The starting design is a 115-residue nanobody with no reliably predicted position on its target, a conserved domain protein from Methylococcus. Every structure and binding effect described here comes from calculation, and none has been measured in an experiment.

Target sequence: MTKVHVFCAALAWFTLPVHACEGLEVSGARVMESPPGASVLAGFATLRNGGDVPLVIRRADSPDFSAVEFHSLVQRDGLVRMTVDDSLTVPPHGLLVIKSGERHLMLLKPARNFHEGDWITVRLFCSSGMLEVKMPVEKGG

Starting nanobody: QLQLVESGGGLVQAGGSMRLSCAASRNVVAVEYGWHRQAPGKQRELVAKIFNSMIFYADSVKGRFTISRDNTKNTVYLQMNSLKVEDTAVYYCAARDSIYFNFYWGQGTQVTVSS

Backbone model:
Amino acid sequence: MTKVHVFCAALAWFTLPVHACEGLEVSGARVMESPPGASVLAGFATLRNGGDVPLVIRRADSPDFSAVEFHSLVQRDGLVRMTVDDSLTVPPHGLLVIKSGERHLMLLKPARNFHEGDWITVRLFCSSGMLEVKMPVEKGG
Amino acid sequence: QLQLVESGGGLVQAGGSMRLSCAASRNVVAVEYGWHRQAPGKQRELVAKIFNSMIFYADSVKGRFTISRDNTKNTVYLQMNSLKVEDTAVYYCAARDSIYFNFYWGQGTQVTVSS
């Protein structure tokens, strides 16, 4: 009787890596409500990296918008300007806070009007995959 | 706080023209300007907006109204030509600021078009 050696056959049942951006947690995600016909909406959230290396979000998108951009506010010559960031980096074991007055997700050209209580899906893309974030529309100023 | 002040409203005969102005109270760059209107018994509706170089008009005003802005004065304008009685409404300026991304509203200016 020949003994059957189990090779790494468990690896042959490849579960595709479904880990979306390992270590990334999103909290406080929301979109500020705007009047009907607004050309842009603003999204806010807190990004937490539970991992040991910097977590880079290289882009974002949403099925309900033509584009999603990362914006930061920069003071220069006594003026406040928005700049487009190429990516977001969350420090190891750290936070990146996307908050009003400092930065936002700019959601360009909504495909429809959104009201308080609606939900917007934003997809965040990192090197290891994609994380889908559900963002409630909240009352804004 | 960003404050918006509308001016230029009043009474005009049908077929006439009128220009509305909206000035921001301080030097804050808005990412979007818009004109909205509310007729008696109706909900407020978008009339025209500017976002960067893109301009949009409601179908009811296309070809008659023109939105423009003067970035050096933080002022947006609405030129209204070929006015109709149904254009009678309170007109509100709106702006979305670049700092907190809030919408701000003016107090409104009455436009009355008489037949």

Residues are numbered sequentially along each chain, without an antibody numbering scheme. Each variant makes one edit to the reference, the best binder so far, which at first is the starting design.

What does R96→W do in the binder's CDR3, where the arginine has no known target partners?

Prediction: The calculation disfavors it. The tryptophan variant has no dependable placement either, so contacts cannot explain the result.

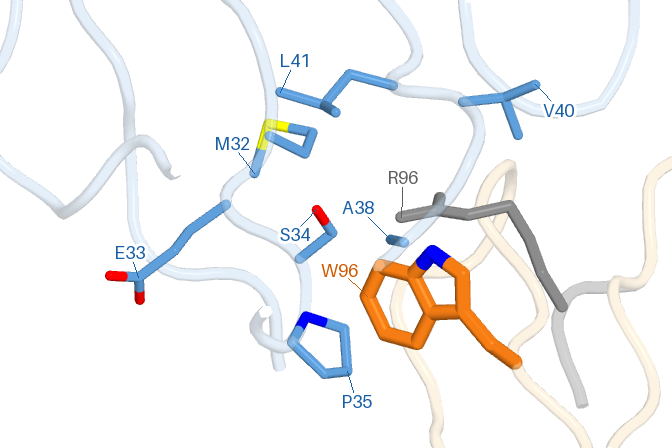
R96→W, with the old side chain gray, the new one orange, and target residues including S34, P35 and V40 blue. Throughout, dashed lines are the polar contacts of just the one model drawn; some don't hold up in repeat predictions, and the text doesn't count them.

How does a smaller aromatic fare at the same position, with R96→Y?

Prediction: Tyrosine is also disfavored. The binder's position stays uncertain, leaving no structural reason to offer.

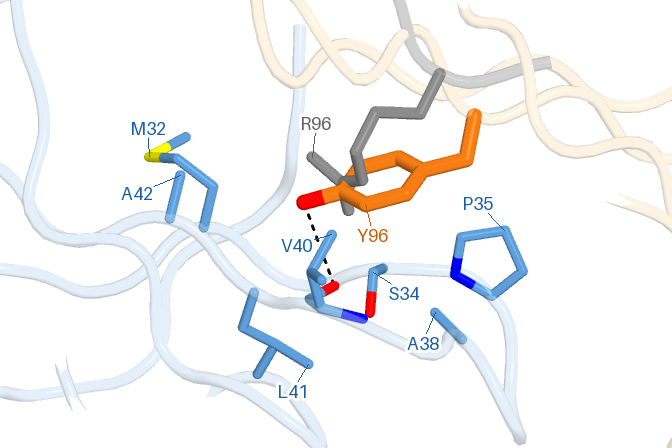
R96→Y with target residues including S34, P35, A38 and V40.

What if K49→L replaces a charged CDR2 side chain, its contacts unknown, with a hydrophobic one?

Prediction: The edit is disfavored. Neither complex is defined well enough to show what the lysine contributes.

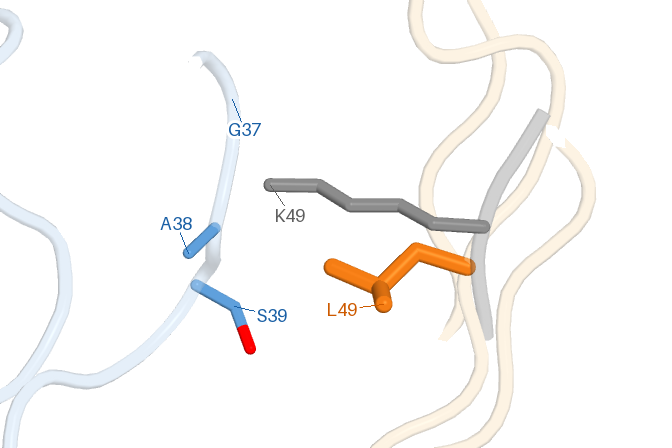
K49→L beside target G37, A38 and S39.

And E32→S, which removes a negative charge from CDR1, again with no partners assigned?

Prediction: The calculation disfavors serine. The binder still has no settled placement, and the cause remains open.

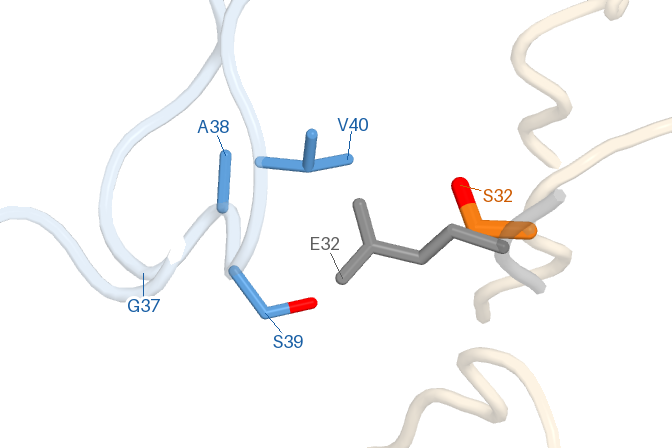
E32→S with target G37, A38, S39 and V40.

What follows from F103→E, trading a CDR3 ring of undetermined contacts for a carboxylate?

Prediction: This variant is disfavored. Losing a nonpolar surface may matter, but there is no trustworthy pose to check that against.

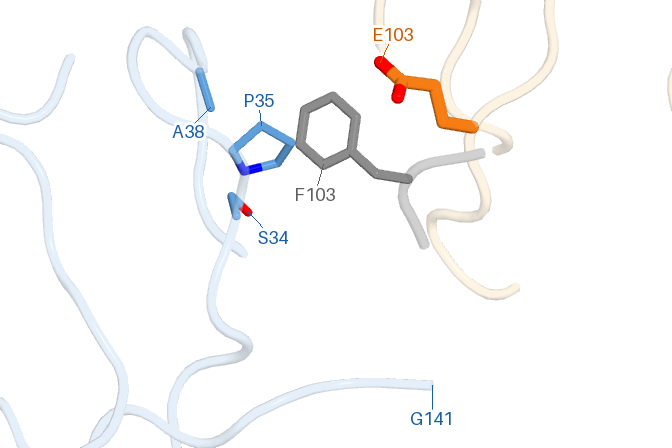
F103→E with target S34, P35, A38 and G141.

What happens when A30→L enlarges a CDR1 alanine whose surroundings are equally uncertain?

Prediction: The calculation strongly favors it, and this variant becomes the reference. The binder now takes a defined position, with L30 against target V80. Leucine reaches farther than alanine, and a hydrophobic contact with this strand plausibly helps settle the complex.

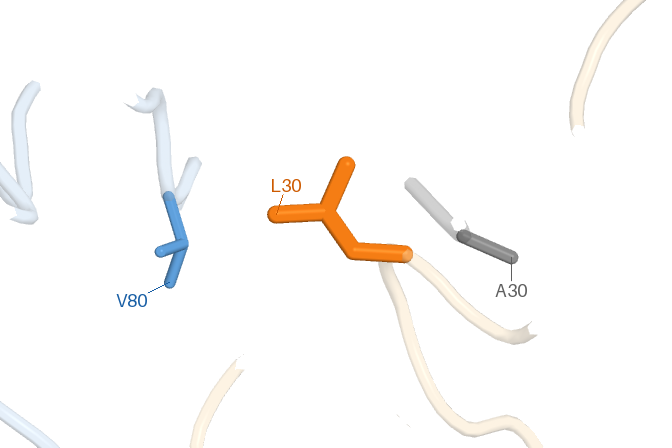
A30→L beside target V80.

Binder S98, in CDR3, makes a backbone hydrogen bond to target H104. How does S98→Y compare?

Prediction: Tyrosine is favored and joins L30 in the reference. The backbone bond remains, while the ring rests against target V40, M82 and M106. The likely benefit is coverage of a nonpolar patch, whose flexible methionines can mold around an aromatic ring.

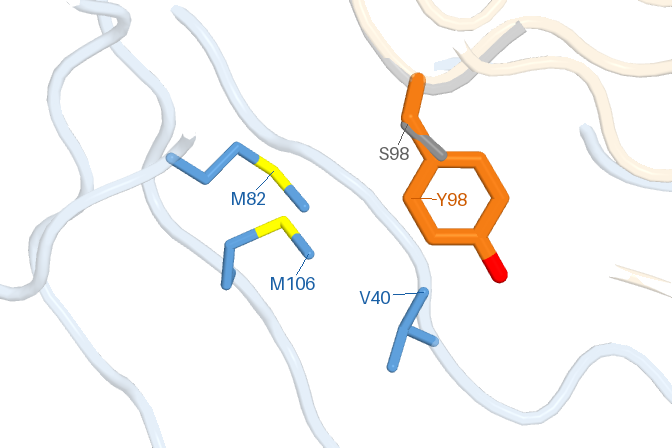
S98→Y with target V40, M82 and M106.

Nearby in CDR3, Y100 lies against target loop residues S100 and G101. What is the effect of Y100→S?

Prediction: It is strongly disfavored. The serine makes a backbone hydrogen bond to target S100, and binder I99 gains contact with target V80, but the ring's packing is gone. Glycine leaves the target backbone exposed, and a broad, flat side chain probably covers it far better than serine can.

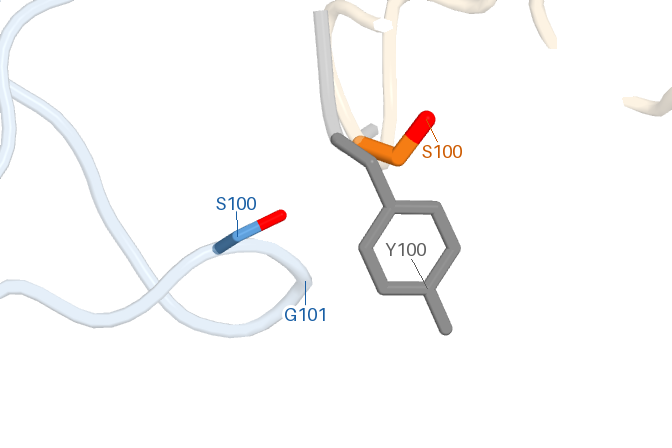
Binder Y100→S beside target S100 and G101.

Binder Y98 covers target V40, M82 and M106 and bonds through its backbone to H104. Where does Y98→Q leave the design?

Prediction: The calculation disfavors it by a wide margin. Glutamine only grazes M82. Binder I99 also loses its backbone bond to target H104, and binder F101 loses contact with target V40. A flexible polar amide seems a poor substitute for a ring that covers the patch and may brace its neighbors.

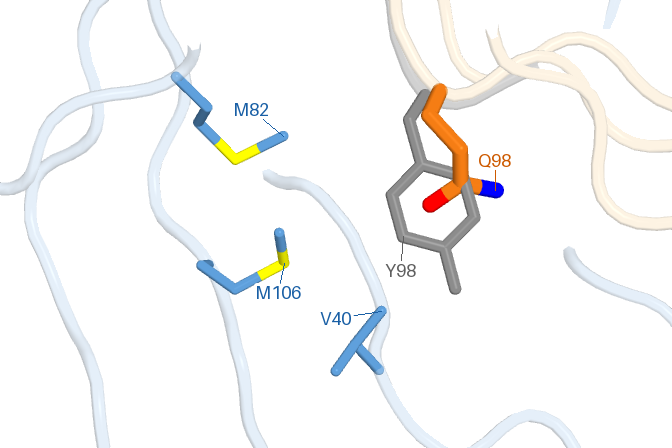
Y98→Q with target V40, M82 and M106.

In CDR3, I99 touches target L73 and G101, and its backbone bonds to H104 and to the G101 backbone. Does swapping isomers with I99→L matter?

Prediction: Leucine is disfavored. It keeps the L73 contact and the G101 bond, but loses the G101 packing and the H104 bond, while binder F101 parts from target V40. Since both side chains are hydrophobic and equal in size, the position of the branch probably governs the fit.

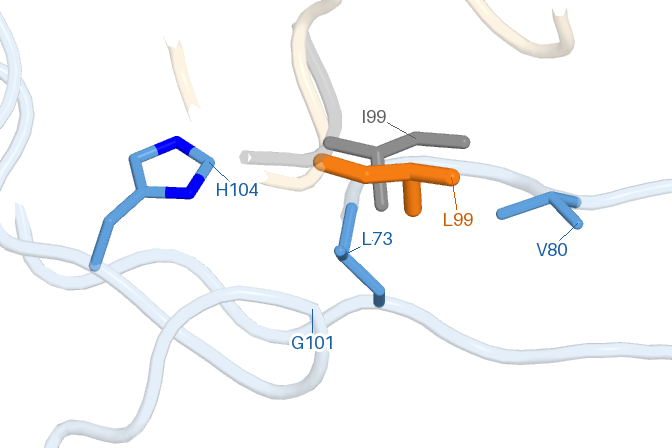
I99→L among target L73, V80, G101 and H104.

The binder's F101, also in CDR3, nestles among target M32, V40, A42, H104 and M106. What comes of F101→L?

Prediction: The edit is heavily disfavored, and the binder can no longer be placed reliably. Leucine preserves hydrophobic character, so this largely nonpolar strand surface likely needs the size and flat shape of the ring.

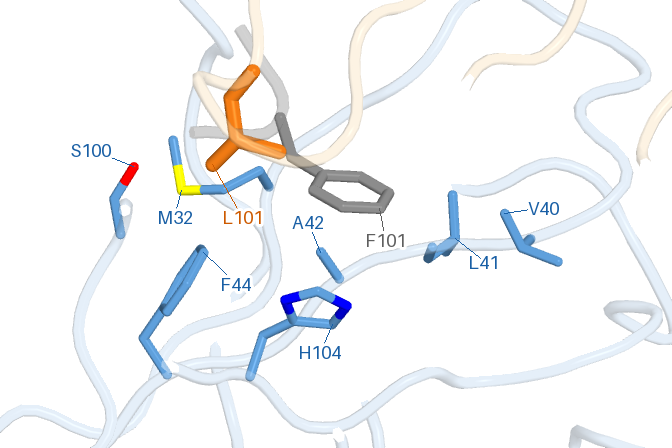
F101→L with target residues including M32, V40, A42 and H104.

Farther along CDR3, F103 lies on target loop residues E33, S34, P35 and G140. How is F103→R received?

Prediction: The calculation strongly disfavors arginine, and the pose becomes uncertain. A positive charge could in principle pair with E33, but ring packing against proline and the loop backbone appears to count for more.

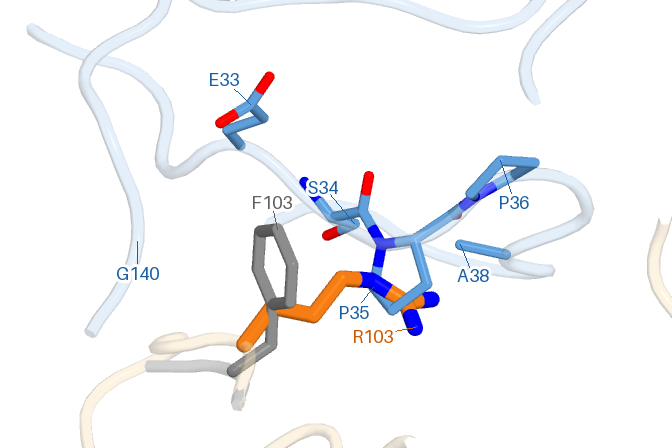
F103→R, laid onto the reference's pose, with target residues including E33, S34, P35 and G140.

What does Y100→F change, removing only the hydroxyl from the binder ring that meets target S100 and G101?

Prediction: The calculation is essentially indifferent, and the reference keeps tyrosine. Phenylalanine holds both contacts and adds a backbone bond to target S100, though binder I99 loses its bond to target H104 and binder F101 its contact with target V40. Taken with the serine result, this suggests that the ring matters and the hydroxyl is dispensable.

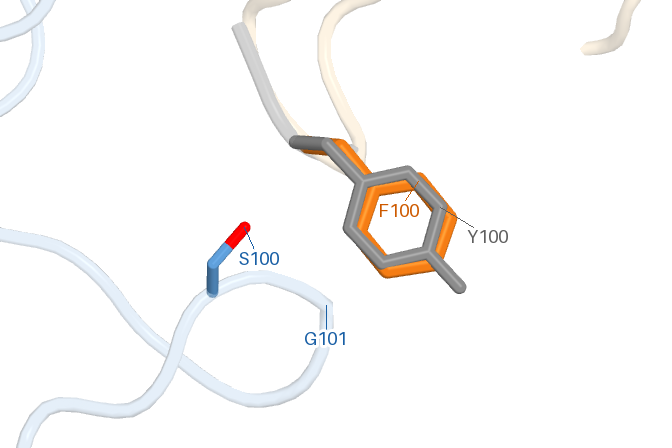
Binder Y100→F beside target S100 and G101.

Suppose Y98→V puts a compact hydrophobic residue where the binder's tyrosine meets target V40, M82 and M106. What then?

Prediction: Valine is strongly disfavored. It leaves that patch and merely brushes target H104. Binder I99 gains target V80 but loses its G101 packing and H104 bond, and binder F101 loses target V40. With serine, glutamine and valine all behind tyrosine, the site seems to call for both reach and a broad face.

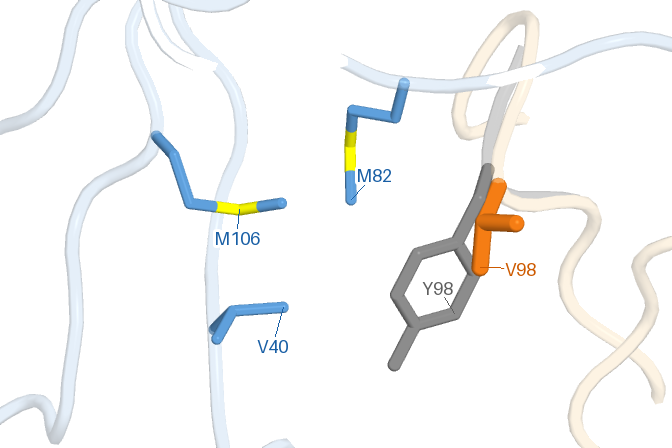
Y98→V with target V40, M82 and M106.

At the base of CDR3, A94 has only a glancing contact with target P35. What does a charge do there, through A94→D?

Prediction: The edit is roughly neutral, so alanine stays. Aspartate meets P35 just as lightly, probably because this position is peripheral to the interface.

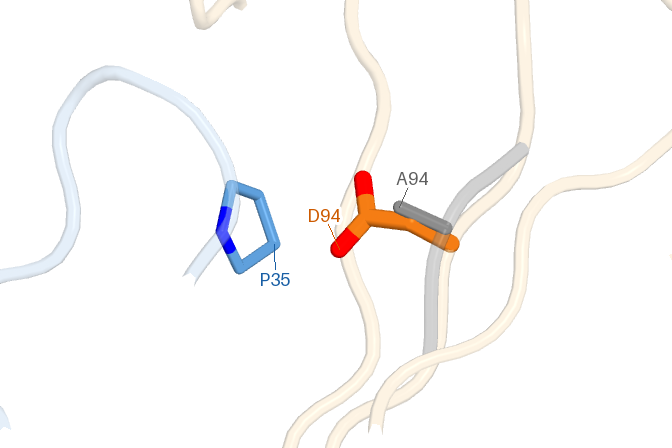
A94→D beside target P35.

In the current reference, binder R96 hydrogen-bonds to target S34 and the backbone of V40. How does R96→K, which keeps the charge, compare?

Prediction: Lysine is sharply disfavored, and no dependable pose remains. Positive charge alone is apparently insufficient, and lysine may lack the reach or flat shape of arginine's guanidinium group.

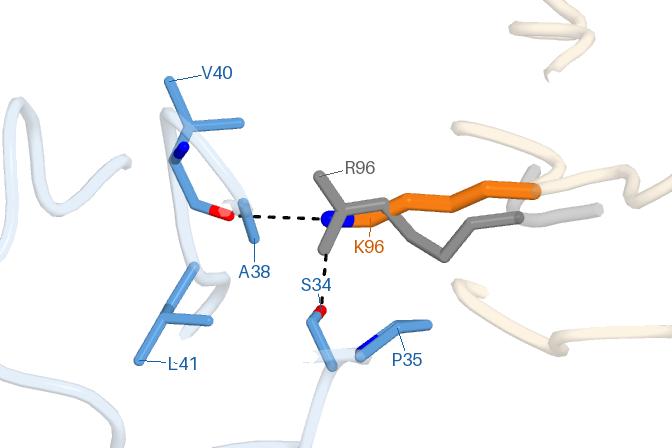
R96→K with target residues including S34, P35 and V40.

What about F103→K, placing a flexible amine where the binder's ring meets target E33, S34, P35 and G140?

Prediction: The calculation strongly disfavors it, and the binder's placement is again unresolved. Glutamate, arginine and lysine all trail phenylalanine here, consistent with a preference for an uncharged packing surface.

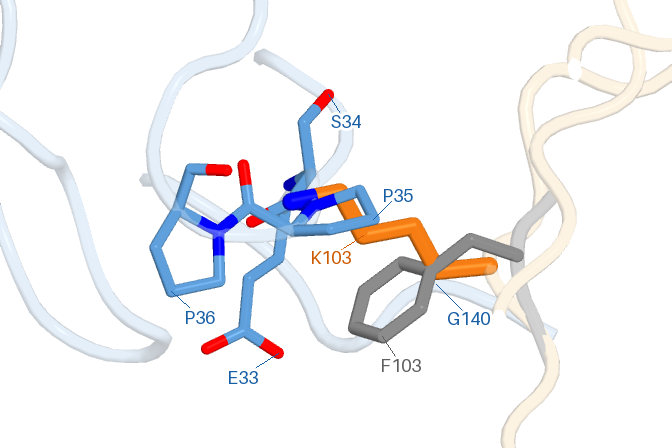
F103→K, laid onto the reference's pose, with target residues including E33, P35 and G140.

With L30 and Y98 in the binder, what does R96→Y do in place of the arginine that bonds to target S34 and V40?

Prediction: Tyrosine is now favored, and the edit is carried forward. It keeps a hydrogen bond to the V40 backbone and packs against target S34, P35 and A38. Binder Y100 gains a backbone bond to target S100, F101 reaches target F44, and F103 pairs backbones with target G140. In exchange, binder I99 loses its bond to target H104, F101 its contact with target V40, and N102 its contact with target G141.

Tyrosine plausibly suits this loop by combining a flat face with a hydrogen-bonding tip. The same edit is disfavored in the starting design, so its benefit seems to depend on L30, Y98 or both.

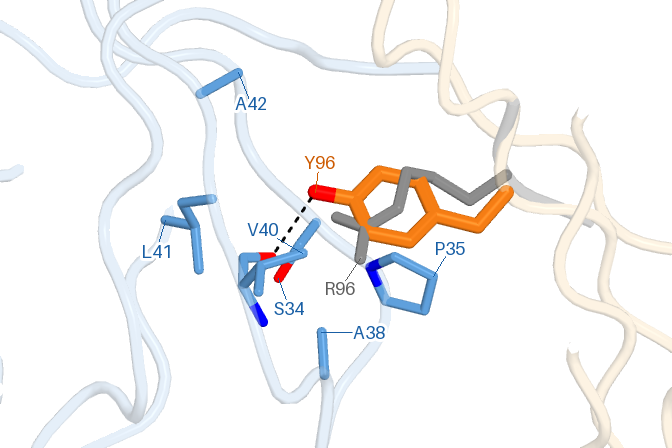
R96→Y with target residues including S34, P35, A38 and V40.

The best design overall carries A30→L, S98→Y and R96→Y. The calculation strongly favors it over the start and predicts its interface with confidence.

Final nanobody: QLQLVESGGGLVQAGGSMRLSCAASRNVVLVEYGWHRQAPGKQRELVAKIFNSMIFYADSVKGRFTISRDNTKNTVYLQMNSLKVEDTAVYYCAAYDYIYFNFYWGQGTQVTVSS

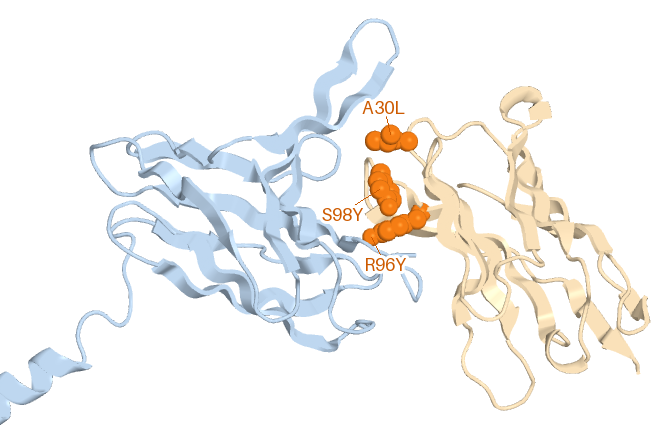
The whole final complex, with the target pale blue, the binder pale orange, and side chains that differ from the start as orange spheres.

What, then, does this target want from a binder? The predictions favor a CDR3 rich in aromatic rings. Binder Y98 and F101 cover the largely nonpolar strands, the first on target V40 and M82 and the second on M32, A42, F44, H104 and M106. Between them, isoleucine is preferred to leucine at binder position 99, beside target L73, V80 and G101. The target's loops take rings too: binder Y96 and F103 around target S34 and P35, and either tyrosine or phenylalanine at binder position 100.

In CDR1, leucine is favored over alanine at position 30, although in the final model it is the neighboring V29 that contacts target V80. Binder K49 hydrogen-bonds to target S39 and the G37 backbone, which argues for keeping it. Framework residues H36, L46 and W105 rest against the target loop at P36 and G37, but no variant tests them.

The predictions weigh against small or non-aromatic replacements at binder positions 98, 100 and 101, against charge at 103, and against lysine at 96. They favor matching side-chain shape as well as chemistry, and retesting an edit once the surrounding interface has changed.